Biochemist: The target is a CoA-binding domain-containing protein, with this sequence: MIERVVRGMRTVAVVGASASPDRPSHQVARYLLDRGVDVVAVNPNLDELFGRPAYPTLLALPGPVDVVDVFRRPEAVPTIAEQAVALGAGALWLQFGVISEEGARIAAEGGLDVVVDRCLKVEHALLR

The starting nanobody, numbered sequentially along its chain, is: EVQLVESGGGLVQAGGSLRLSCVASGIVSEDKPNAWYRQPPGNERDWVATINEDLYMYADSVKGRFTVSRDNAKNTLYLQMNSLEPEDTATYYCWDKKAKIWGQGTLVTVSS

Computed backbone of the complex, before any changes:
């Protein structure tokens, strides 16, 4: 599953993206963008990231994405999972420490691939 | 190859109704269109509605007015639009998640 998701990802929405360079969400977003992945930032407190528009919610995106990459508190994950299913995303990826059984169940029942407690940057680097 | 063809758009007065259809055609397997988006003139596309198995999901702006449905035997996705408002004016697109393709769109114009 992890290999399929990583090799197939052309577009990634980073939920909880940050403008602060010391934040993991910023570092992962930059890494992916530098590797040719189409990265979209989702954070209601950002207008842009890396010179590209940021969006307040997943449902504000102009289309689906291959991976929804989550850097949010576990309590937010069920809502994010519902939105990822509605949007038509391919996978829900919960970063290190983001563990929500309910969110994972919602995404899986909605037909998404689900990865929990992994870093998308680390897994991408390992598959080179 | 799968193609999606939307139809049913047109000009309608505020308060009116339209029903959109999206037919999957070409080399058909199990591809089933599953979502509607719309693009208002001069704006980005917005998500409208999704059907996923037994789940029916709607954008807040269309809840109670629009109904998504699917006829699996005909590979057709429908959008019933009632109580139309001028703000519903847009090109409506269907999306097939499995094939990762868009339809060409059908224009809906709601006049006051």
């Amino acid at each position: 599953m992890i290999e399929r998701v990583v090799r197939g990802m052309r577009t990634v929405a980073v939920v909880g993206a940050s403008a602060s360079p010391d934040r993991p969400s910023h570092q992962v977003a930059r890494y992916l963008l530098d590797r040719g992945v189409d990265v979209v930032a989702v954070n209601p407190n950002l207008d842009e990231l890396f010179g590209r528009p940021a969006y307040p919610t997943l449902l504000a995106l102009p289309g689906p994405v291959d991976v929804v990459d989550v850097f949010r508190r576990p309590e937010a994950v069920p809502t994010i999972a519902e939105q990822a299913v509605a949007l038509g995303a391919g996978a829900l990826w919960l970063q290190f420490g983001v563990i929500s059984e309910e969110g994972a169940r919602i995404a899986a029942e909605g037909g998404l691939d689900v990865v929990v407690d992994r870093c998308l940057k680390v897994e991408h680097a390992l598959l080179r | 190859e799968v193609q999606l063809v939307e139809s049913g758009g047109g000009l309608v007065q505020a308060g009116g109704s339209l029903r959109l259809s999206c037919v999957a055609s070409g080399i058909v397997s199990e591809d089933k269109p599953n979502a509607w988006y719309r693009q208002p003139p001069g704006n980005e596309r917005d998500w409208v509605a999704t059907i996923n198995e037994d789940l029916y999901m709607y954008a807040d702006s269309v809840k109670g007015r629009f109904t998504v449905s699917r006829d699996n035997a005909k590979n057709t996705l429908y959008l019933q639009m009632n109580s139309l408002e001028p703000e519903d004016t847009a090109t409506y697109y269907c999306w097939d998640k499995k094939a990762k393709i868009w339809g060409q769109g059908t224009l809906v114009t709601v006049s006051s």

Structural biologist: Every structure and every effect on binding here is a computed prediction, not a measurement.

Biochemist: The first variant is T50V+K97I. The binder's Thr50, in CDR2, rests on target Ala86 and hydrogen-bonds to its backbone. Lys97, in CDR3, lies against target Gly88 and bonds to the Ala89 backbone. What happens?

Structural biologist: It is predicted to bind far worse, with no reliable pose. Neither new side chain can hydrogen-bond, which may explain the loss, though their effects can't be separated. The starting design remains the parent, the one we build on.

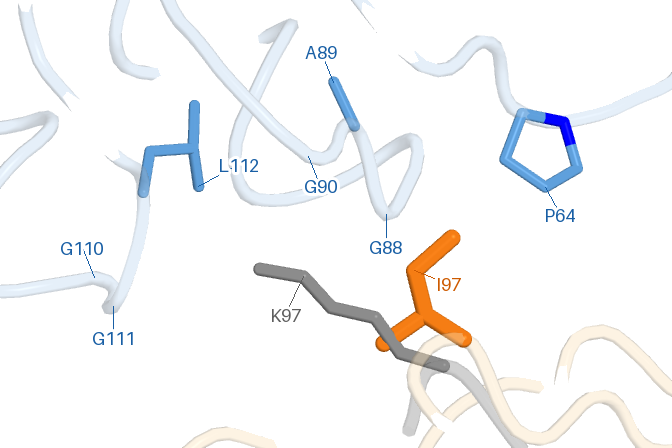
K97I overlaid on the parent's pose near target Gly88 and Ala89, with the old side chain gray, the new one orange and target residues blue. The close-ups each come from a single predicted structure, whose polar contacts are dashed; the discussion ignores those that don't recur across predictions.

Biochemist: What about E53R? Glu53, in CDR2, has no lasting contact with the target.

Structural biologist: That is predicted to improve binding, so it becomes the parent. Arg53 hydrogen-bonds to the backbone of target Glu109. Trading a negative charge for a positive one probably also suits that acidic neighbor.

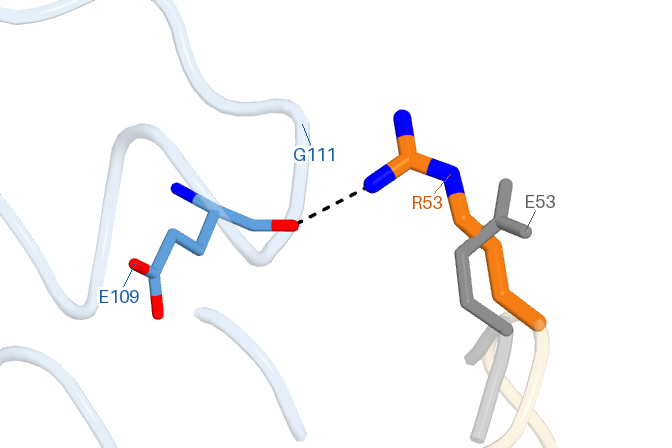
E53R with target Glu109 and Gly111.

Biochemist: W95H changes the CDR3 tryptophan that sits against Pro64 in a target loop. How does it fare?

Structural biologist: Binding is predicted to be much worse, and the binder's placement becomes uncertain. Proline rings pack well against broad aromatic faces, and histidine may be too small and polar to substitute.

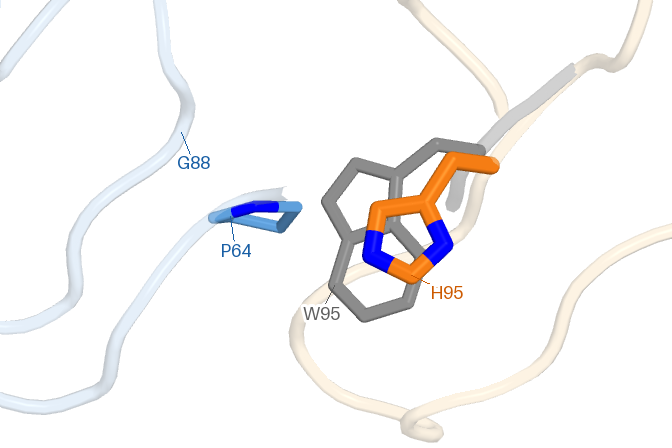
W95H overlaid on the parent's pose, with target Pro64 and Gly88.

Biochemist: Next is N52Y+M57V, both in CDR2. Asn52 hydrogen-bonds to the target's Gly110 backbone, and Met57 covers target Val85 and Ala86.

Structural biologist: The pair is predicted to impair binding severely, and no trustworthy pose emerges. Tyrosine might crowd the site, or valine might fall short of the patch methionine covers. Either could be responsible.

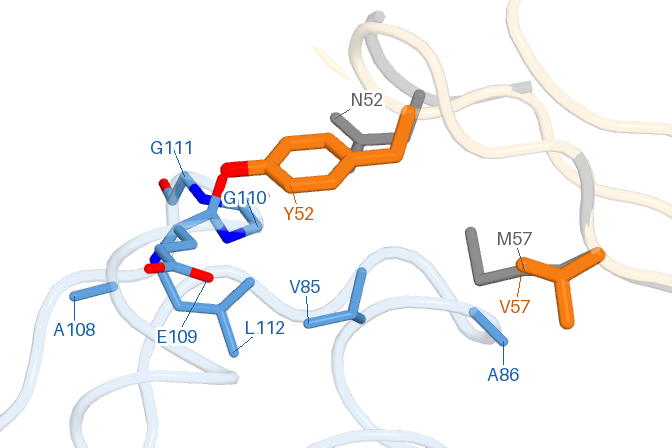
N52Y+M57V overlaid on the parent's pose, with target Val85, Ala86 and Gly110.

Biochemist: And N52T+L55R? It changes the same Asn52, bonded to target Gly110, along with CDR2's Leu55, which makes no consistent contact.

Structural biologist: This variant is predicted to bind better and is the new parent. Thr52 only grazes target Val85 and Gly110, but Arg55 forms a salt bridge with Glu82 on a target helix. The binder's Lys97 also gains a hydrogen bond to the Gly111 backbone. The bridge is a plausible cause, though the replacements come together.

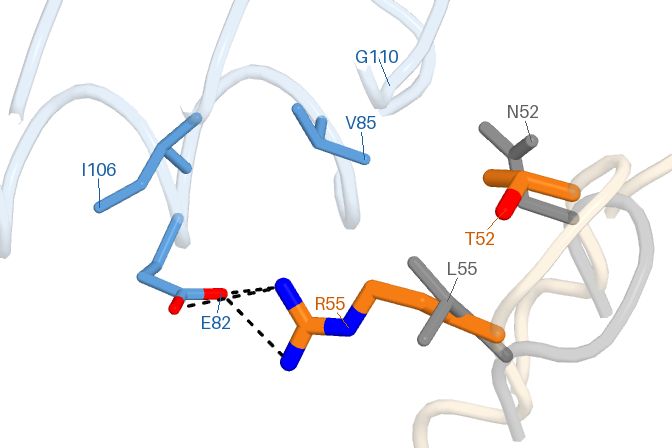
N52T+L55R with target Glu82, Val85 and Gly110.

Biochemist: R55K+M57F alters that arginine paired with target Glu82, and the methionine on target Val85 and Ala86. What is the result?

Structural biologist: It is predicted to bind worse. Phe57 covers the same patch, but Lys55 hardly reaches Glu82. Positive charge alone may be insufficient without arginine's length and broad guanidinium group, although the phenylalanine could contribute too.

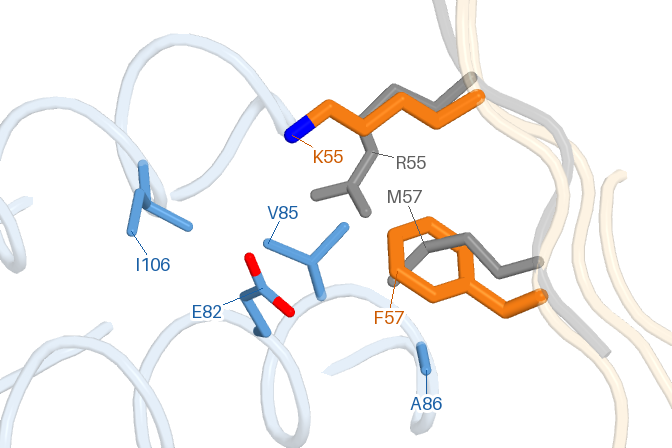
R55K+M57F with target Glu82, Val85 and Ala86.

Biochemist: What does A99N do? Ala99 is in CDR3 and has no regular partner on the target.

Structural biologist: Predicted binding is essentially unchanged, and the parent stays. Asn99 finds no partner either, so the position seems to lie outside the interface.

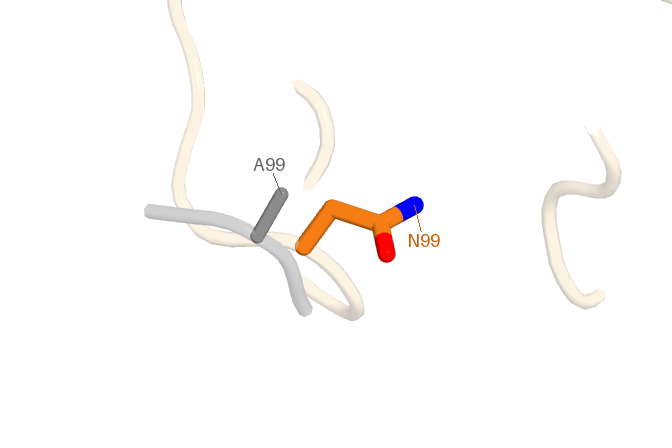
A99N, with no target residue near enough to be drawn.

Biochemist: W95L returns to the tryptophan on target Pro64. How does leucine do there?

Structural biologist: It is predicted to impair binding greatly. Leu95 still touches Pro64, but the binder's Lys97 loses its bond to target Gly111. A greasy contact is apparently not enough, and a large flat ring may also help position the rest of CDR3.

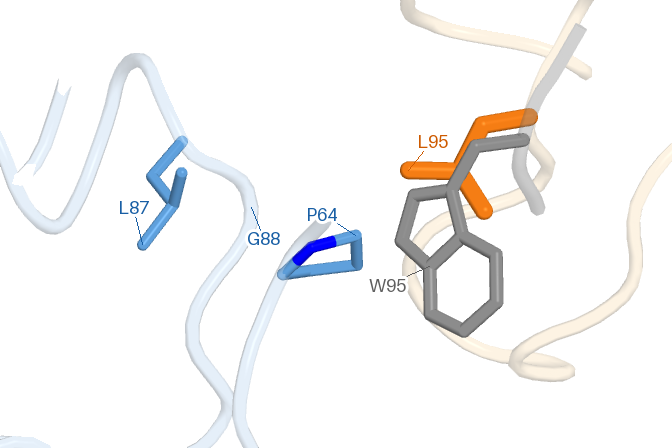
W95L with target Pro64, Leu87 and Gly88.

Biochemist: Now D54N+R55I, in CDR2. Asp54 just brushes target Glu109, while Arg55 holds the bridge to Glu82.

Structural biologist: Together they are predicted to impair binding. Asn54 makes no stable contact, and Ile55 only skims target Glu109 and Gly110. The binder's Arg53 regains its bond to the Glu109 backbone, which had lapsed in the parent, but that likely can't offset the lost bridge.

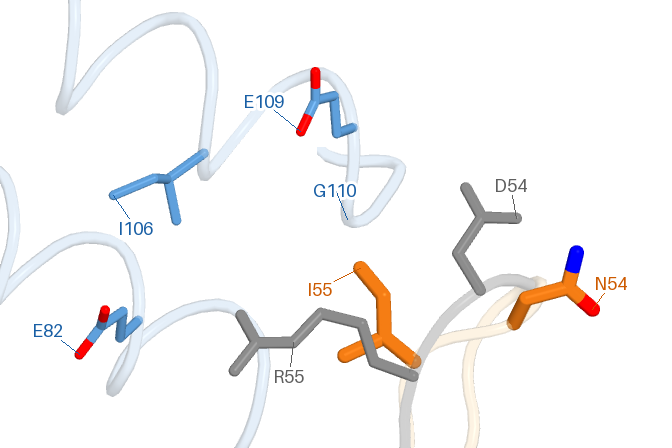
D54N+R55I with target Glu82, Glu109 and Gly110.

Biochemist: What about M57Y, at the methionine lying over target Val85 and Ala86?

Structural biologist: It is predicted to bind about as well as the parent, which we keep. Tyr57 preserves the packing and adds a hydrogen bond to target Glu82, without evident gain. Since a ring fits here, the lysine looks the likelier problem in R55K+M57F.

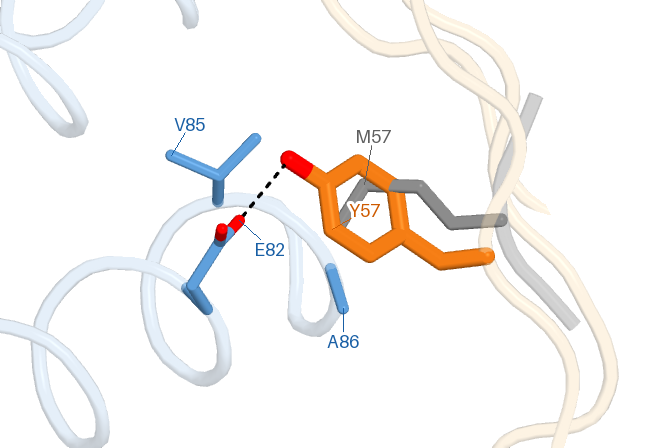
M57Y with target Glu82, Val85 and Ala86.

Biochemist: D54W+R55Y again replaces the aspartate grazing target Glu109 and the arginine paired with Glu82. What comes of it?

Structural biologist: The variant is predicted to bind far worse and has no dependable pose. It removes the positive charge facing Glu82, and adjacent bulky rings may also be hard to accommodate.

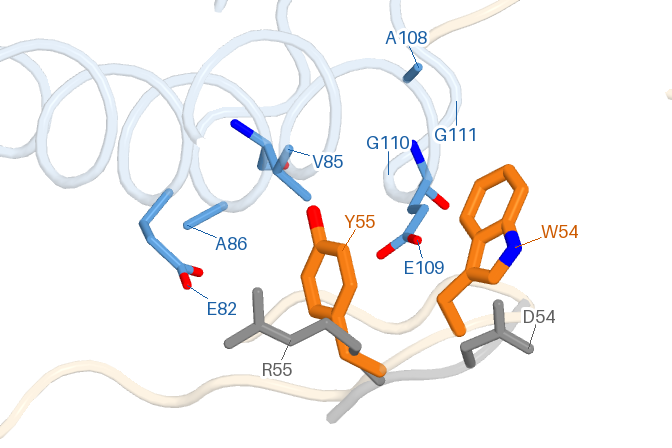
D54W+R55Y overlaid on the parent's pose, with target Glu82, Glu109 and Gly110.

Biochemist: Consider K97L+K100T, in CDR3. Lys97 lies on target Gly88 and bonds to the backbones of Ala89 and Gly111. Lys100 forms a salt bridge with target Asp66.

Structural biologist: Predicted binding is far worse, and the binder shifts position. Leu97 lands on target Ala60, Thr100 has no steady partner, and the binder's framework Glu44 loses its hydrogen bond to the target's Tyr55. The lysines probably help anchor the pose, though this doesn't show which matters more.

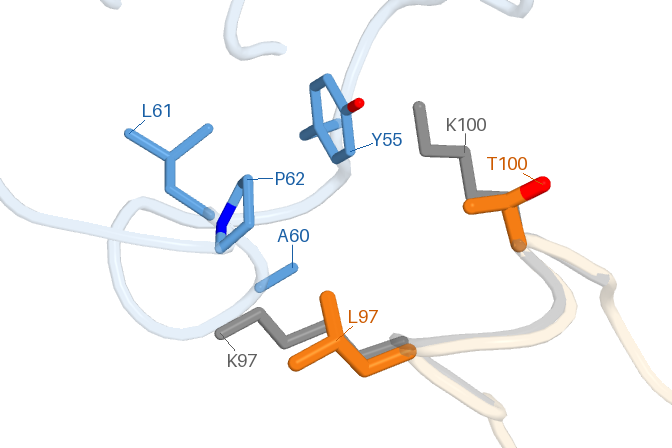
K97L+K100T with the parent overlaid on the new pose, near target Tyr55, Ala60 and Pro62.

Biochemist: And K100P, which changes only the lysine paired with target Asp66?

Structural biologist: That variant is predicted to bind worse. Pro100 makes no sustained contact. The missing salt bridge is the simplest explanation, though proline may also constrain the loop.

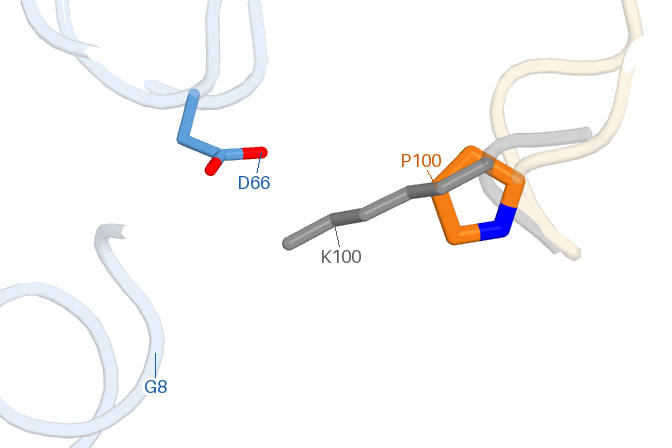
K100P with target Gly8 and Asp66.

Biochemist: R55F changes just the arginine that bridges to target Glu82. How does it compare?

Structural biologist: It is predicted to impair binding sharply. Phe55 has no firm contact, and although the binder's Lys97 picks up packing against target Leu112, that doesn't compensate. A nonpolar ring presumably has little to offer a carboxylate.

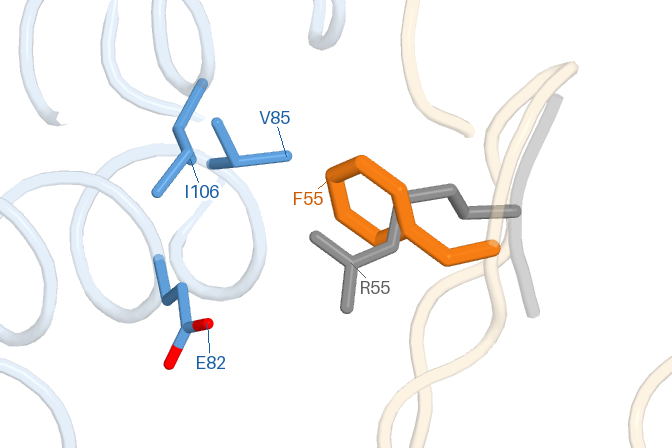
R55F with target Glu82, Val85 and Ile106.

Biochemist: What about R55Y, at that same partner of Glu82?

Structural biologist: This too is predicted to bind much worse. The binder's Tyr55 hydrogen-bonds to target Glu109 instead, but a neutral bond elsewhere seems a poor substitute for the charge pair. So this replacement does large predicted harm even without D54W.

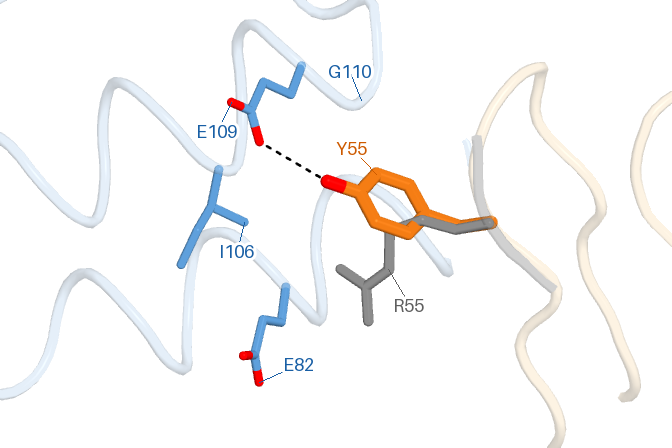
R55Y with target Glu82, Glu109 and Gly110.

Biochemist: P33T is in CDR1, where Pro33 has no persistent contact with the target. What happens?

Structural biologist: It is predicted to improve binding and is carried forward as the parent. Thr33 only brushes target Gly110, while the binder's Trp95 now packs on Gly88 as well. Removing proline may let neighboring residues settle, but the slight direct contact explains little.

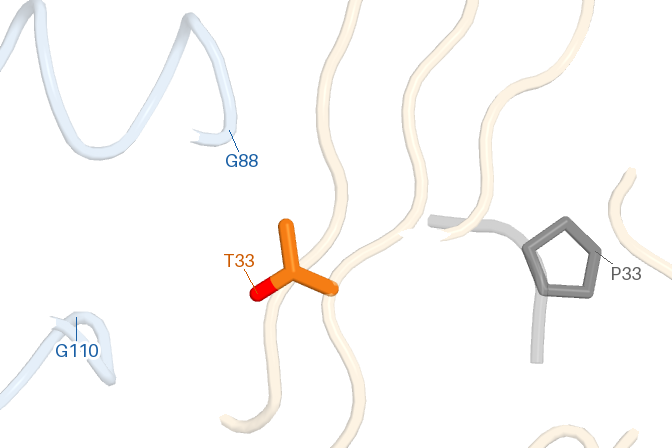
P33T with the previous parent overlaid on the new pose, near target Gly88 and Gly110.

Biochemist: Then W95Y, with the tryptophan now resting on target Pro64 and Gly88?

Structural biologist: Predicted binding is about the same, so the parent is retained. Tyr95 keeps the Pro64 contact, and the binder's Lys97 takes over packing on Gly88. Set beside histidine and leucine, this suggests the position needs a large aromatic ring.

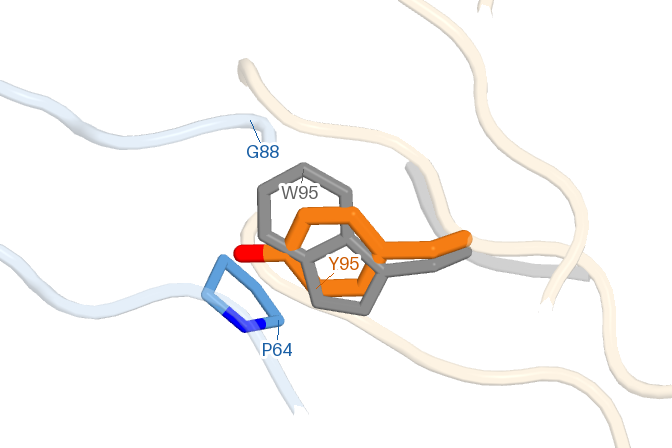
W95Y with target Pro64 and Gly88.

Biochemist: K100E reverses the charge on the lysine that pairs with target Asp66. What follows?

Structural biologist: The variant is predicted to bind far worse. Glu100 puts a negative charge close to Asp66, so repulsion probably replaces attraction. That fits a heavier penalty than proline's, though the two have different parents.

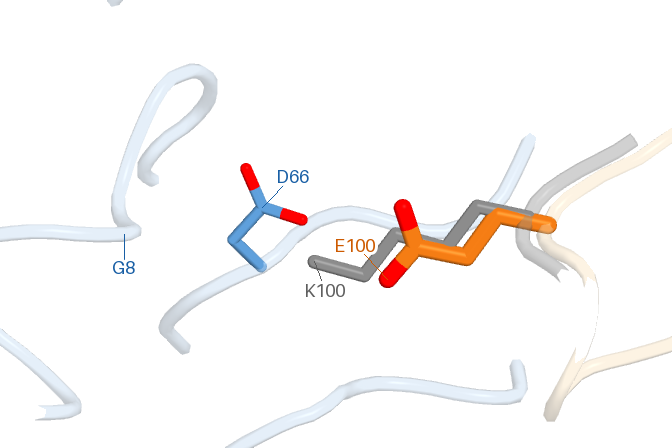
K100E with target Gly8 and Asp66.

Biochemist: How about T50I? Thr50 packs on target Ala86 and hydrogen-bonds to its backbone.

Structural biologist: It is predicted to impair binding substantially. Ile50 still touches Ala86 but cannot make the bond, and the binder's Met57 loses contact with target Val85. The hydroxyl seems important, consistent with T50V+K97I, and the added bulk may disturb the neighboring packing.

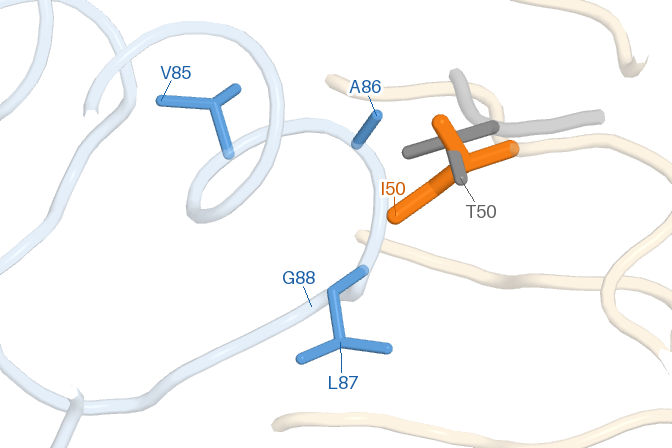
T50I with target Val85, Ala86 and Leu87.

Biochemist: Which design is best overall?

Structural biologist: The one carrying P33T+N52T+E53R+L55R. It is predicted to bind far better than the starting design, with a confidently modelled interface. Its sequence is: EVQLVESGGGLVQAGGSLRLSCVASGIVSEDKTNAWYRQPPGNERDWVATITRDRYMYADSVKGRFTVSRDNAKNTLYLQMNSLEPEDTATYYCWDKKAKIWGQGTLVTVSS

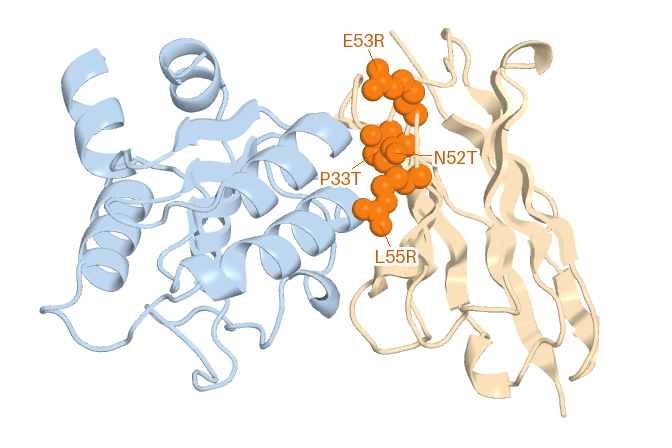
The final complex, with the target pale blue, the binder pale orange and the side chains that differ from the start as orange spheres.

Biochemist: So what does this target want from a binder?

Structural biologist: The predictions favor close packing and backbone hydrogen bonds, supported by positive charges. The binder's framework supplies much of the surface: Tyr37, Arg45 and Trp102 cover the target loop from Pro62 to Pro64, Trp47 lies on target Leu59 and Ala86, and Glu44 meets target Tyr55. No variant changes these, so their tolerance is unknown.

In the binder's loops, the predictions favor tryptophan or tyrosine at 95 against target Pro64, threonine at 50 for the Ala86 backbone, and methionine or tyrosine at 57 over Val85 and Ala86. They favor arginine at 55 for target Glu82 and lysine at 100 for Asp66. Lys97 bonds to the target's Ala89 and Gly111 backbones and looks worth keeping, though it is never replaced alone. At the margins, Thr33 and Arg53 are favored despite slight or inconsistent contacts, and position 99 accepts asparagine.

The predictions argue against histidine or leucine at 95, nonpolar replacements for Thr50, uncharged residues at 55, and losing the positive charge at 100, especially by putting an acid next to target Asp66.